Fitting a minibinder to a NifU-like protein

The target was a protein containing a NifU N-terminal domain, from a family that provides scaffolds for iron-sulfur cluster assembly. Its binding site spanned several beta strands, a cysteine-bearing loop and neighbouring helices. An 85-residue minibinder met this surface mainly with a loop, its second strand and its first helix.

Target sequence: MNEVKSLMIKSGYSDKAIDYYLQKINVGELKDPSVKVIYTGPCGDTMEIFLEISSNVIEDAKFQAIGCAGAFVSGSALMEMIKGKTLEQSEKIHEMNVIDDLGGIPEAKIHCACLAVRTLRMAIEKFKGSEFHPGTVYKPQ

Starting binder sequence: MKRTLMIKPEYDPDNGIDEPILEVNFENMPEKRLKKVMEKSFKKRKKKMSKKNLKKILKQVEKIEKEEEKKIKKTFKKVLKKLLK

Predicted starting complex, target first:
Amino acid sequence: MNEVKSLMIKSGYSDKAIDYYLQKINVGELKDPSVKVIYTGPCGDTMEIFLEISSNVIEDAKFQAIGCAGAFVSGSALMEMIKGKTLEQSEKIHEMNVIDDLGGIPEAKIHCACLAVRTLRMAIEKFKGSEFHPGTVYKPQ
Amino acid sequence: MKRTLMIKPEYDPDNGIDEPILEVNFENMPEKRLKKVMEKSFKKRKKKMSKKNLKKILKQVEKIEKEEEKKIKKTFKKVLKKLLK
Repeated sequence: MNEVKSLMIKSGYSDKAIDYYLQKINVGELKDPSVKVIYTGPCGDTMEIFLEISSNVIEDAKFQAIGCAGAFVSGSALMEMIKGKTLEQSEKIHEMNVIDDLGGIPEAKIHCACLAVRTLRMAIEKFKGSEFHPGTVYKPQ
Repeated sequence: MKRTLMIKPEYDPDNGIDEPILEVNFENMPEKRLKKVMEKSFKKRKKKMSKKNLKKILKQVEKIEKEEEKKIKKTFKKVLKKLLK
């Protein structure tokens, strides 16, 4: 574990990012999520996001992944940022917001924040597309 | 059973890969689905990783002895060996 921390410092991760990774903040799954999606990015990093949504608000969020430390810290930060936010607020989050919240990640890992944001937007789009209300005949996506 | 596997990468400046960790972390995913997800992920990684780096990862996977990691280890070995052919 000290070896991992030393390598992350050397690579340019902030203290906050390192703490997220070592503590596995928000890593896991939700038993009965409102929605889940999985996405494999061009680099092969893969993220699965689980959201619990009630009344247009994200109540809880977890993720699991195959990837580098950049993918895990980006997922940790993004899941933390969206708890208690509306779907509309969450859709406005960009990769630079995630990087700023972390306090910095290596430049080579910026694509990991992009992966997390894209996966989140896919989850929100999937949730909106699955909504069905009594009395509604058709709802465009 | 947890389906978590963490690989400690050796720092390798010659390949431009300075990532300290490659981790596979999926709880309760059915084994058949996990294999497909890992195959898709590592097919894409092969485009950017040398065979040298893939062989290093395979050697680390082969050293894993923890009981909770044995099922994911077997799946991971099969995926890596297929990509090295």

Every structure and every effect on binding described here was computed, not measured. In each trial, a script made a replacement in the binder, always working from and comparing against the best design so far.

1. Leu22Tyr put a phenol ring in the binder's second strand, where leucine had rested against the target's Gly67. Predicted binding after the replacement was weaker, so leucine stayed. The tyrosine touched target Ile66 as well as Gly67, and binder Asp18 gained a salt bridge to target Lys109. These added contacts did not explain the decline.

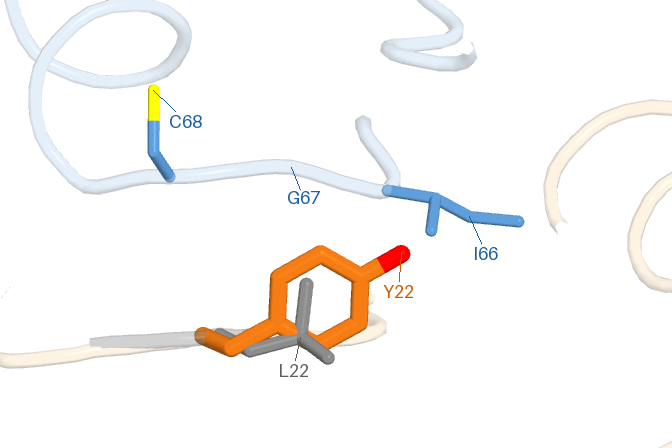
Binder Leu22Tyr, with the old side chain in gray, the new one in orange, and target Ile66, Gly67 and Cys68 in blue. In every panel, a dashed line is a polar contact in that particular model; some don't hold up in repeat predictions, and the text doesn't count them.

2. Ile21Val trimmed a carbon from a binder loop residue that lay against target Val4 and Tyr21. Modelled affinity held roughly steady, and the replacement was not kept. Valine only grazed target Gly67 and Cys68, and several contacts elsewhere disappeared, including the salt bridge from binder Lys8 to target Glu3. Binder Pro20 now met target Tyr21, which may have compensated.

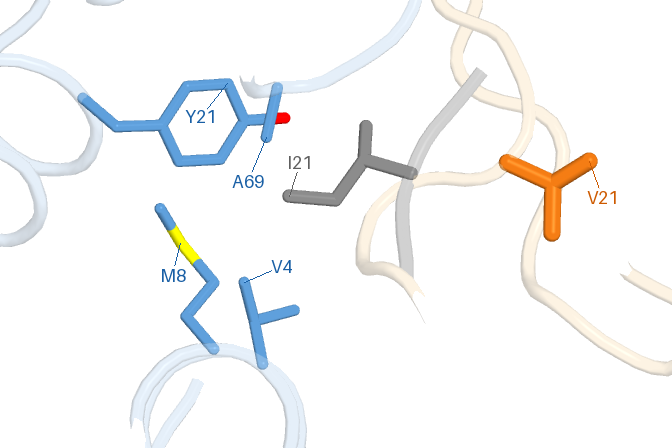
Binder Ile21Val with target Val4, Met8, Tyr21 and Ala69.

3. Met29Arg placed a positive charge in a binder loop, where methionine had lightly brushed target Ile38 and Glu48. Per the model, it probably impaired recognition of the target, and it was dropped. Arginine formed a salt bridge with target Glu48, while binder Glu19 lost contact with target Cys68. Pairing charges means stripping away some of their water, and the bridge may not have repaid that cost.

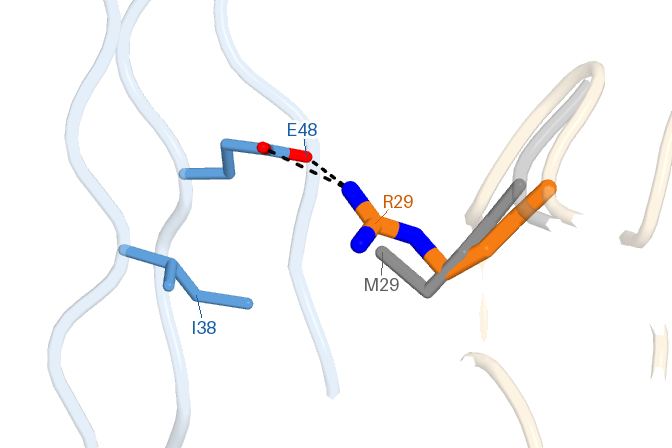
Binder Met29Arg with target Ile38 and Glu48.

4. Phe26Met exchanged a ring for a flexible chain in the binder's second strand, where phenylalanine had covered target Ile38, Gln64, Ala65 and Ile66. Computed binding afterward was about the same, and phenylalanine remained. Methionine kept all of those neighbours except Ile38, suggesting that another sizeable nonpolar side chain could do most of the ring's work.

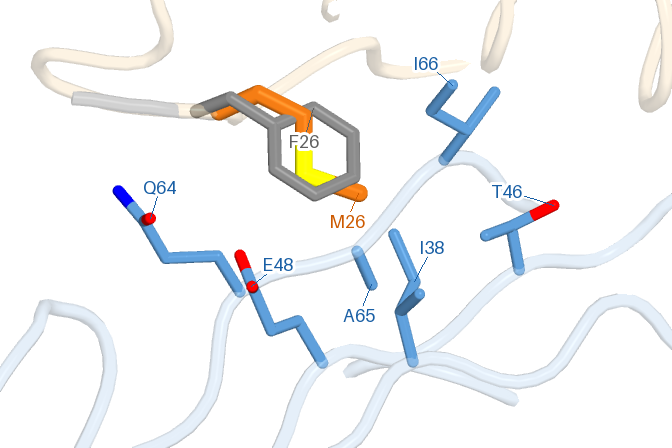
Binder Phe26Met with target Ile38, Gln64, Ala65 and Ile66.

5. Glu23Leu removed a charge from the same strand. The glutamate had made a hydrogen bond to target Tyr21, a salt bridge to Lys24, contact with Phe72 and a backbone hydrogen bond with Gly67. Predicted affinity hardly moved, so glutamate stayed. Leucine preserved the backbone bond and leaned on target Tyr21 and Phe72, perhaps making up in nonpolar contact what it gave up in polar bonds.

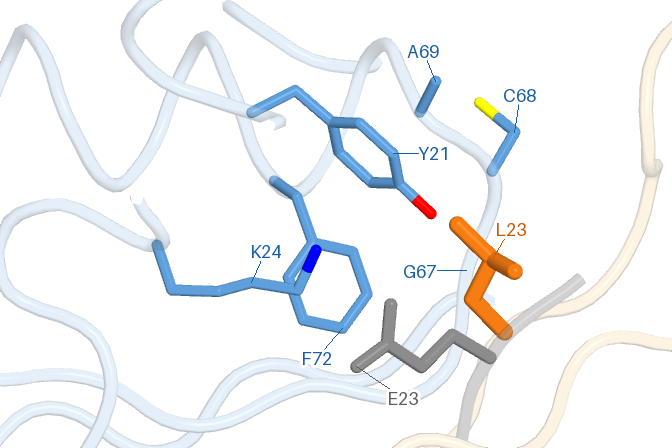
Binder Glu23Leu with target Tyr21, Lys24, Gly67 and Phe72.

6. Tyr11His put a smaller ring at a binder loop position that had no lasting contact with the target. The model indicated that recognition was probably left intact, and the replacement was not carried forward. Histidine found no regular partner either, which fitted a position outside the interface, although binder Glu19 lost touch with target Cys68.

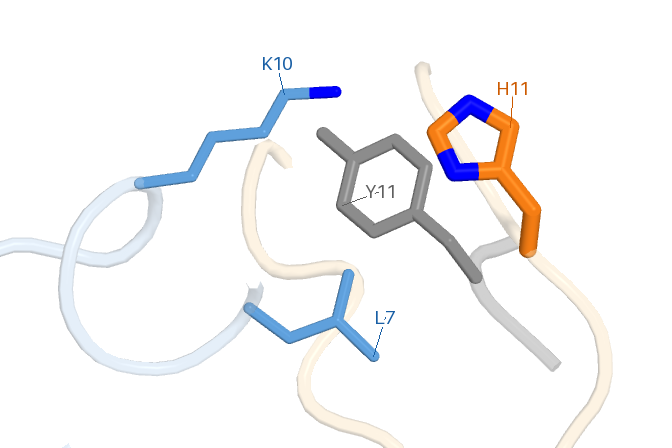
Binder Tyr11His with target Leu7 and Lys10.

7. Arg45Tyr changed a residue in the binder's first helix. Arginine had lain against target Gly44, hydrogen-bonded to the backbones of Gly44 and Ile66, and formed a salt bridge with Asp45. Binding was predicted to be stronger, making this the best design so far. Tyrosine spread across target Cys43, Gly44 and Asp45 and hydrogen-bonded to Asp45, while binder Val37 and Ser41 gained contacts with target Thr46. Glycine leaves the backbone exposed, and a flat ring may have covered that surface better than a flexible chain.

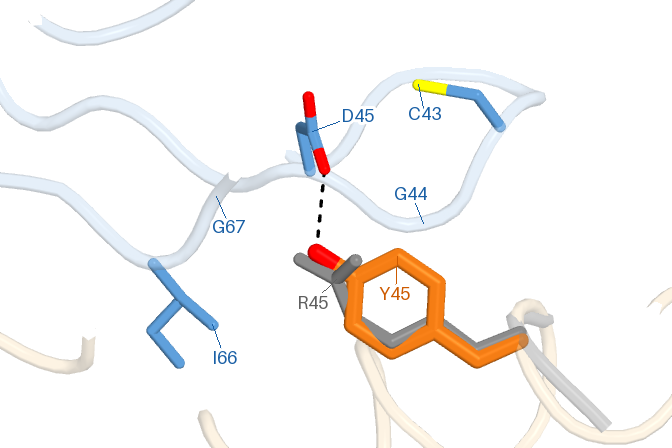
Binder Arg45Tyr with target Cys43, Gly44, Asp45 and Ile66.

8. Phe26Gln brought a polar amide to the binder strand, where the ring had been sitting on target Gln64, Ala65 and Ile66. Under this replacement, modelled affinity went down sharply, and phenylalanine was retained. Glutamine gave up that packing and hydrogen-bonded to target Glu48, which lost its salbridge partner, binder Arg33. Since methionine had been tolerated, the likely requirement was nonpolar bulk, with or without a ring.

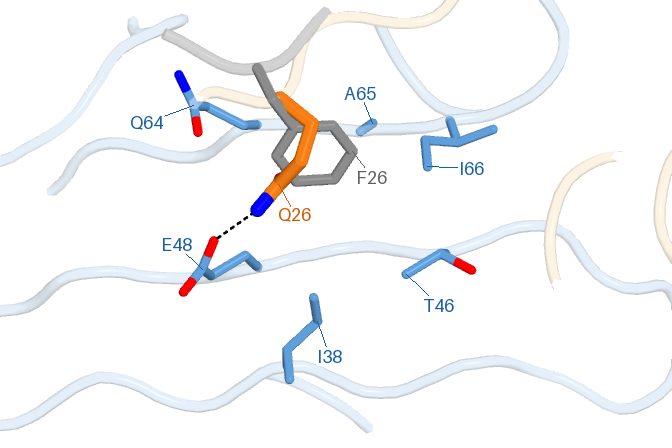
Binder Phe26Gln with target Glu48, Gln64, Ala65 and Ile66.

9. Met38Asn put a short polar side chain in the binder's first helix, where methionine had pressed against target Ile66. According to the model, it probably impaired recognition severely, and it was discarded. The binder could no longer be placed reliably on the target, so there were no new contacts to interpret. Asparagine is a poor partner for isoleucine and a weak helix former, and either property could have mattered.

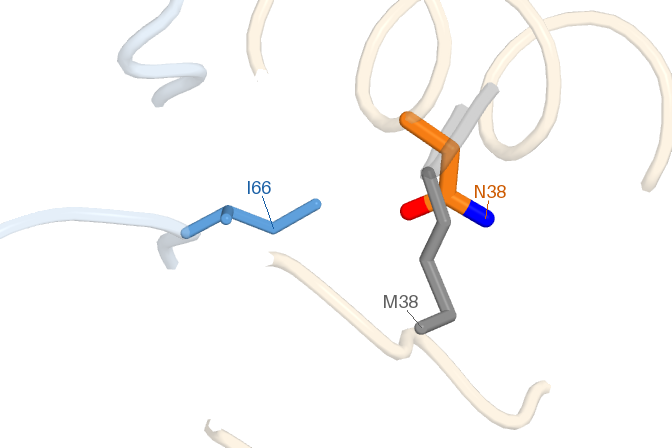
Binder Met38Asn, laid onto the earlier design's pose, with target Ile66.

10. Asn28Glu added a negative charge to the loop after the binder's second strand, where asparagine had touched and hydrogen-bonded to target Glu29. Binding came out weaker in the prediction, so asparagine stayed. The glutamate still lay against target Glu29, with a hydrogen bond involving the backbone. Repulsion between these acids was a plausible cause, even though binder Glu27 no longer sat close to that same target charge.

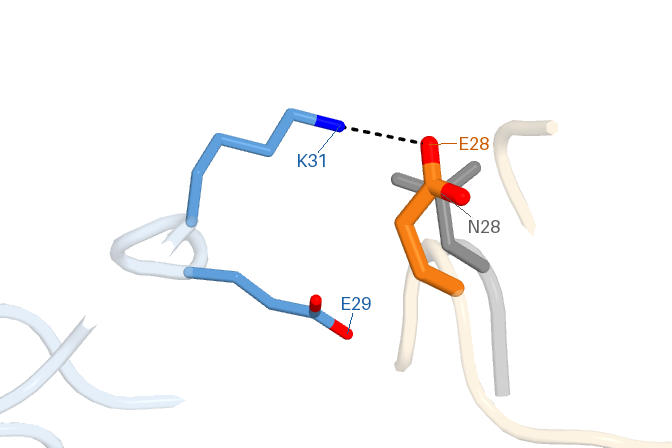
Binder Asn28Glu with target Glu29 and Lys31.

11. Phe76Leu reduced the size of a nonpolar residue in the binder's third helix, which had made no consistent contact with the target at that position. Computed affinity went up, and Leu76 joined Tyr45 in the best design so far. Leucine did not engage the target either, so the contacts offered no explanation. An effect on the binder's own packing was one possibility.

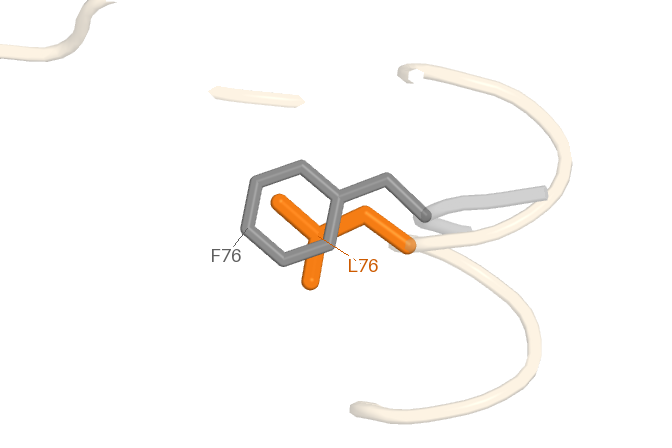
Binder Phe76Leu, with no target residue near enough to be drawn.

12. Lys66Asn removed a positive charge from a binder loop residue with no persistent partner on the target. Per the model, recognition probably suffered, and lysine was kept. Asparagine also lacked a partner, but binder Asp18 lost its salt bridge to target Lys109, and binder Glu19 stopped packing against target Tyr13. Any effect on that part of the interface was presumably indirect.

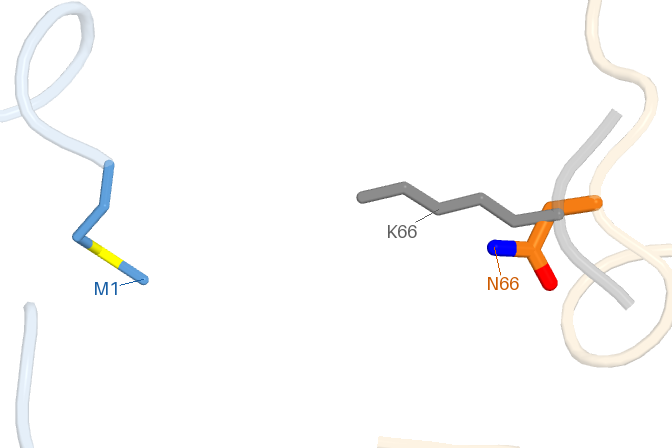
Binder Lys66Asn with target Met1.

13. Glu19Asp shortened an acidic binder loop residue that had hydrogen-bonded to target Tyr13 and nestled among Tyr13, Cys68 and Lys109. Predicted binding after the replacement was stronger, and Asp19 was carried forward. Aspartate kept those contacts and recovered a hydrogen bond to the backbone of target Ala69, which glutamate had made in the starting design. Binder Pro20 reached target Ser11, and binder Ile21 traded target Met8 for Val4. The shorter, less flexible acid may have seated the loop more snugly.

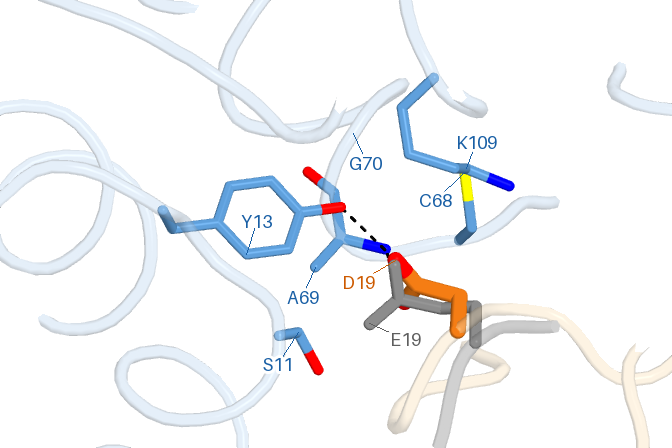
Binder Glu19Asp with target Tyr13, Cys68, Ala69 and Lys109.

14. Phe42Gln swapped a ring for an amide in the binder's first helix, where phenylalanine had made only glancing contact with target Ile66. Modelled affinity fell steeply, and the replacement was rejected. No dependable arrangement of the complex emerged. So slight a contact could hardly account for the loss, and the ring may instead have supported the binder's fold behind the interface.

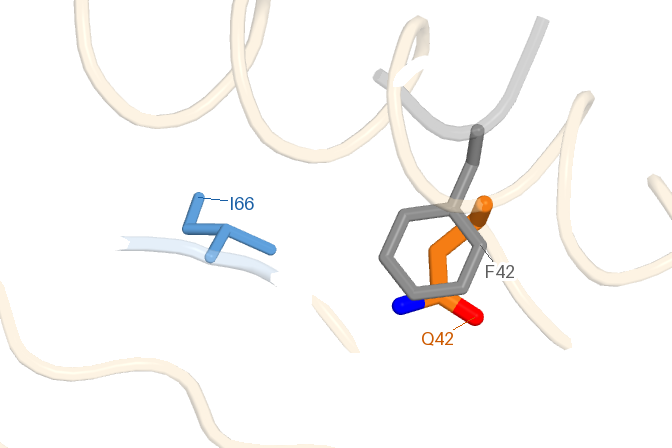
Binder Phe42Gln with target Ile66.

15. Val37Ile added a carbon to a residue in the binder's first helix that rested on target Ile38 and Thr46. The prediction was that recognition probably remained intact, and valine stayed. Isoleucine touched the same target residues, suggesting that there was room for the extra carbon but little to gain from it.

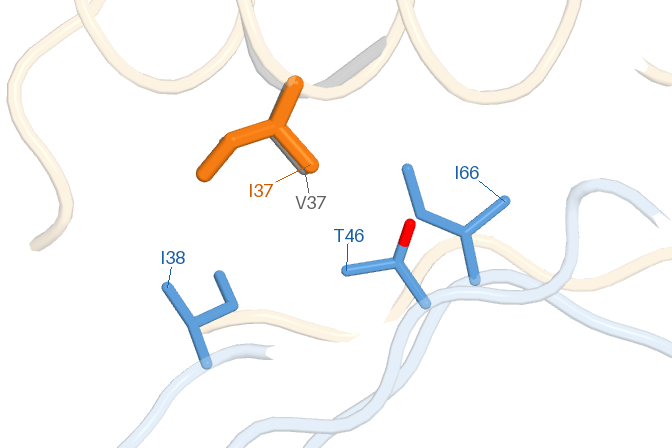
Binder Val37Ile with target Ile38, Thr46 and Ile66.

16. Lys44Gln neutralized a residue farther along that helix. Lysine had stretched over target Thr40, Pro42 and Gly44 and hydrogen-bonded to the backbone of Gly41. Computed binding was essentially the same, so the best design so far did not change. Glutamine retained only the contact with target Gly44, implying that lysine's other contacts had contributed little overall.

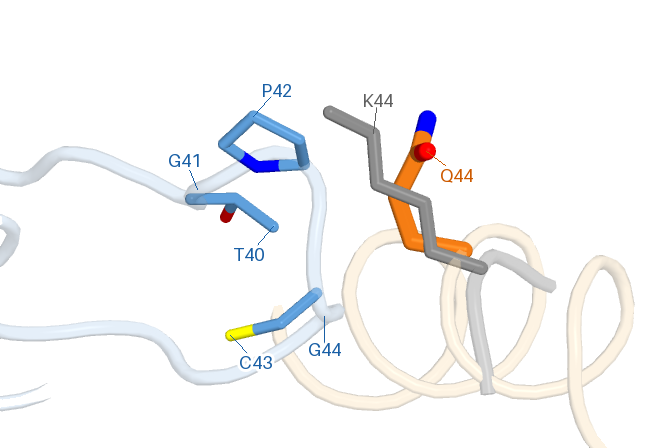
Binder Lys44Gln with target Thr40, Gly41, Pro42 and Gly44.

17. Lys44Glu reversed the charge of the same binder lysine, which contacted target Thr40, Gly41, Pro42 and Gly44. Predicted affinity again held about steady, and lysine remained. Like glutamine, glutamate touched only target Gly44. With positive, neutral and negative side chains faring alike, charge appeared to matter little here.

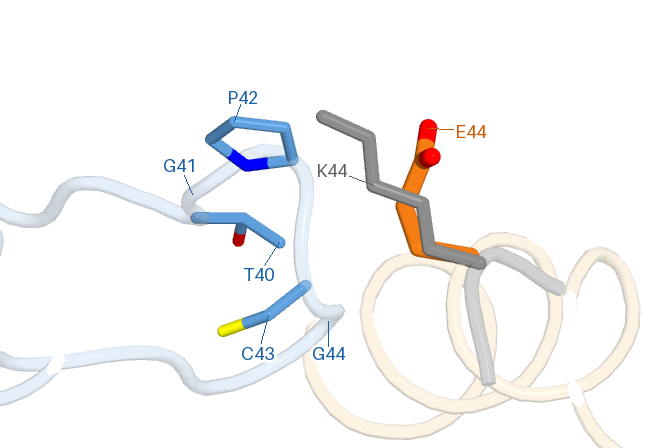
Binder Lys44Glu with the target stretch from Thr40 to Gly44.

18. Ile21Lys introduced a charge where the binder's isoleucine had been tucked against target Val4, Tyr21 and Ala69. In the model's assessment, it probably did great harm to recognition, and it was dropped. Lysine merely skimmed target Gly67, Cys68 and Ala69. Binder Pro20 picked up target Val4 and Ala69, but binder Lys8 lost its packing against target Glu3 and Leu7. Valine had also lost contacts here without a clear penalty, so the likelier problem was a long, charged side chain beside a nonpolar patch.

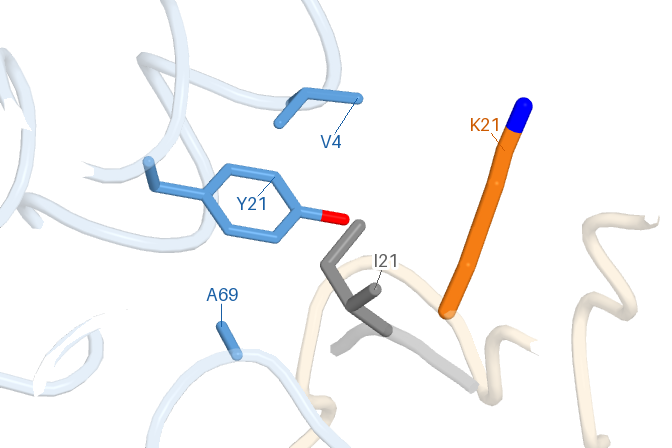
Binder Ile21Lys with target Val4, Tyr21 and Ala69.

19. Glu23Tyr placed a ring in the binder's second strand. Glutamate had been lying against target Tyr21 and Phe72, with a hydrogen bond to Tyr21, a salt bridge to Lys24 and backbone pairing with Gly67. Binding was predicted to be far weaker, so glutamate stayed. Tyrosine made only faint contact with target Ala65, Ile66 and Phe72, and the bond to Gly67 was gone. Leucine had shed the salt bridge at no evident cost while keeping that bond, which suggested that the bulky ring disrupted the strand pairing.

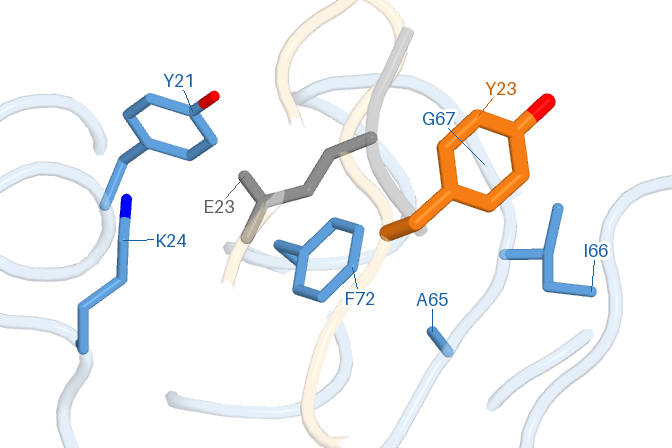
Binder Glu23Tyr with target Tyr21, Lys24, Ala65, Ile66, Gly67 and Phe72.

The best design overall came from trial 13 and combined Arg45Tyr, Phe76Leu and Glu19Asp. It was predicted to bind far better than the starting design, and its interface was modelled with confidence.

Final binder sequence: MKRTLMIKPEYDPDNGIDDPILEVNFENMPEKRLKKVMEKSFKKYKKKMSKKNLKKILKQVEKIEKEEEKKIKKTLKKVLKKLLK

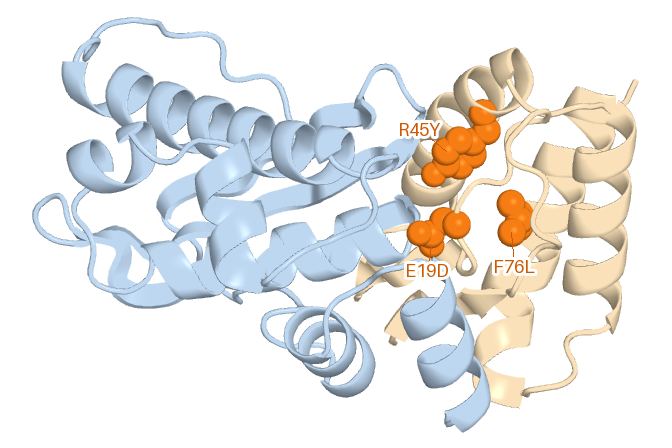
The whole final complex, with the target in pale blue, the binder in pale orange and the side chains that differ from the start as orange spheres.

For this target, the predictions favored a binder strand whose backbone at positions 23 and 25 paired with target Gly67 and Ala65. Along that strand, they accepted glutamate or leucine at 23, preferred leucine to tyrosine at 22, and called for a sizeable nonpolar residue, phenylalanine or methionine, at 26. In the preceding binder loop, they favored a short acid at 19, facing target Tyr13 and the Ala69 backbone, and a branched nonpolar residue at 21.

In the binder's first helix, the predictions favored tyrosine at 45, over target Cys43 to Asp45, and the nonpolar Met38 and Phe42 near target Ile66. Binder position 37 took valine or isoleucine, and 44 tolerated either charge or none. Outside the interface, leucine was preferred to phenylalanine at binder position 76, and lysine to asparagine at 66.

The replacements to avoid most, by these predictions, were polar or charged side chains at binder positions 21, 26, 38 and 42, and a bulky ring at 23. Less damaging but still disfavored were an acid at binder position 28, beside target Glu29, and arginine at binder position 29, despite its salt bridge to target Glu48.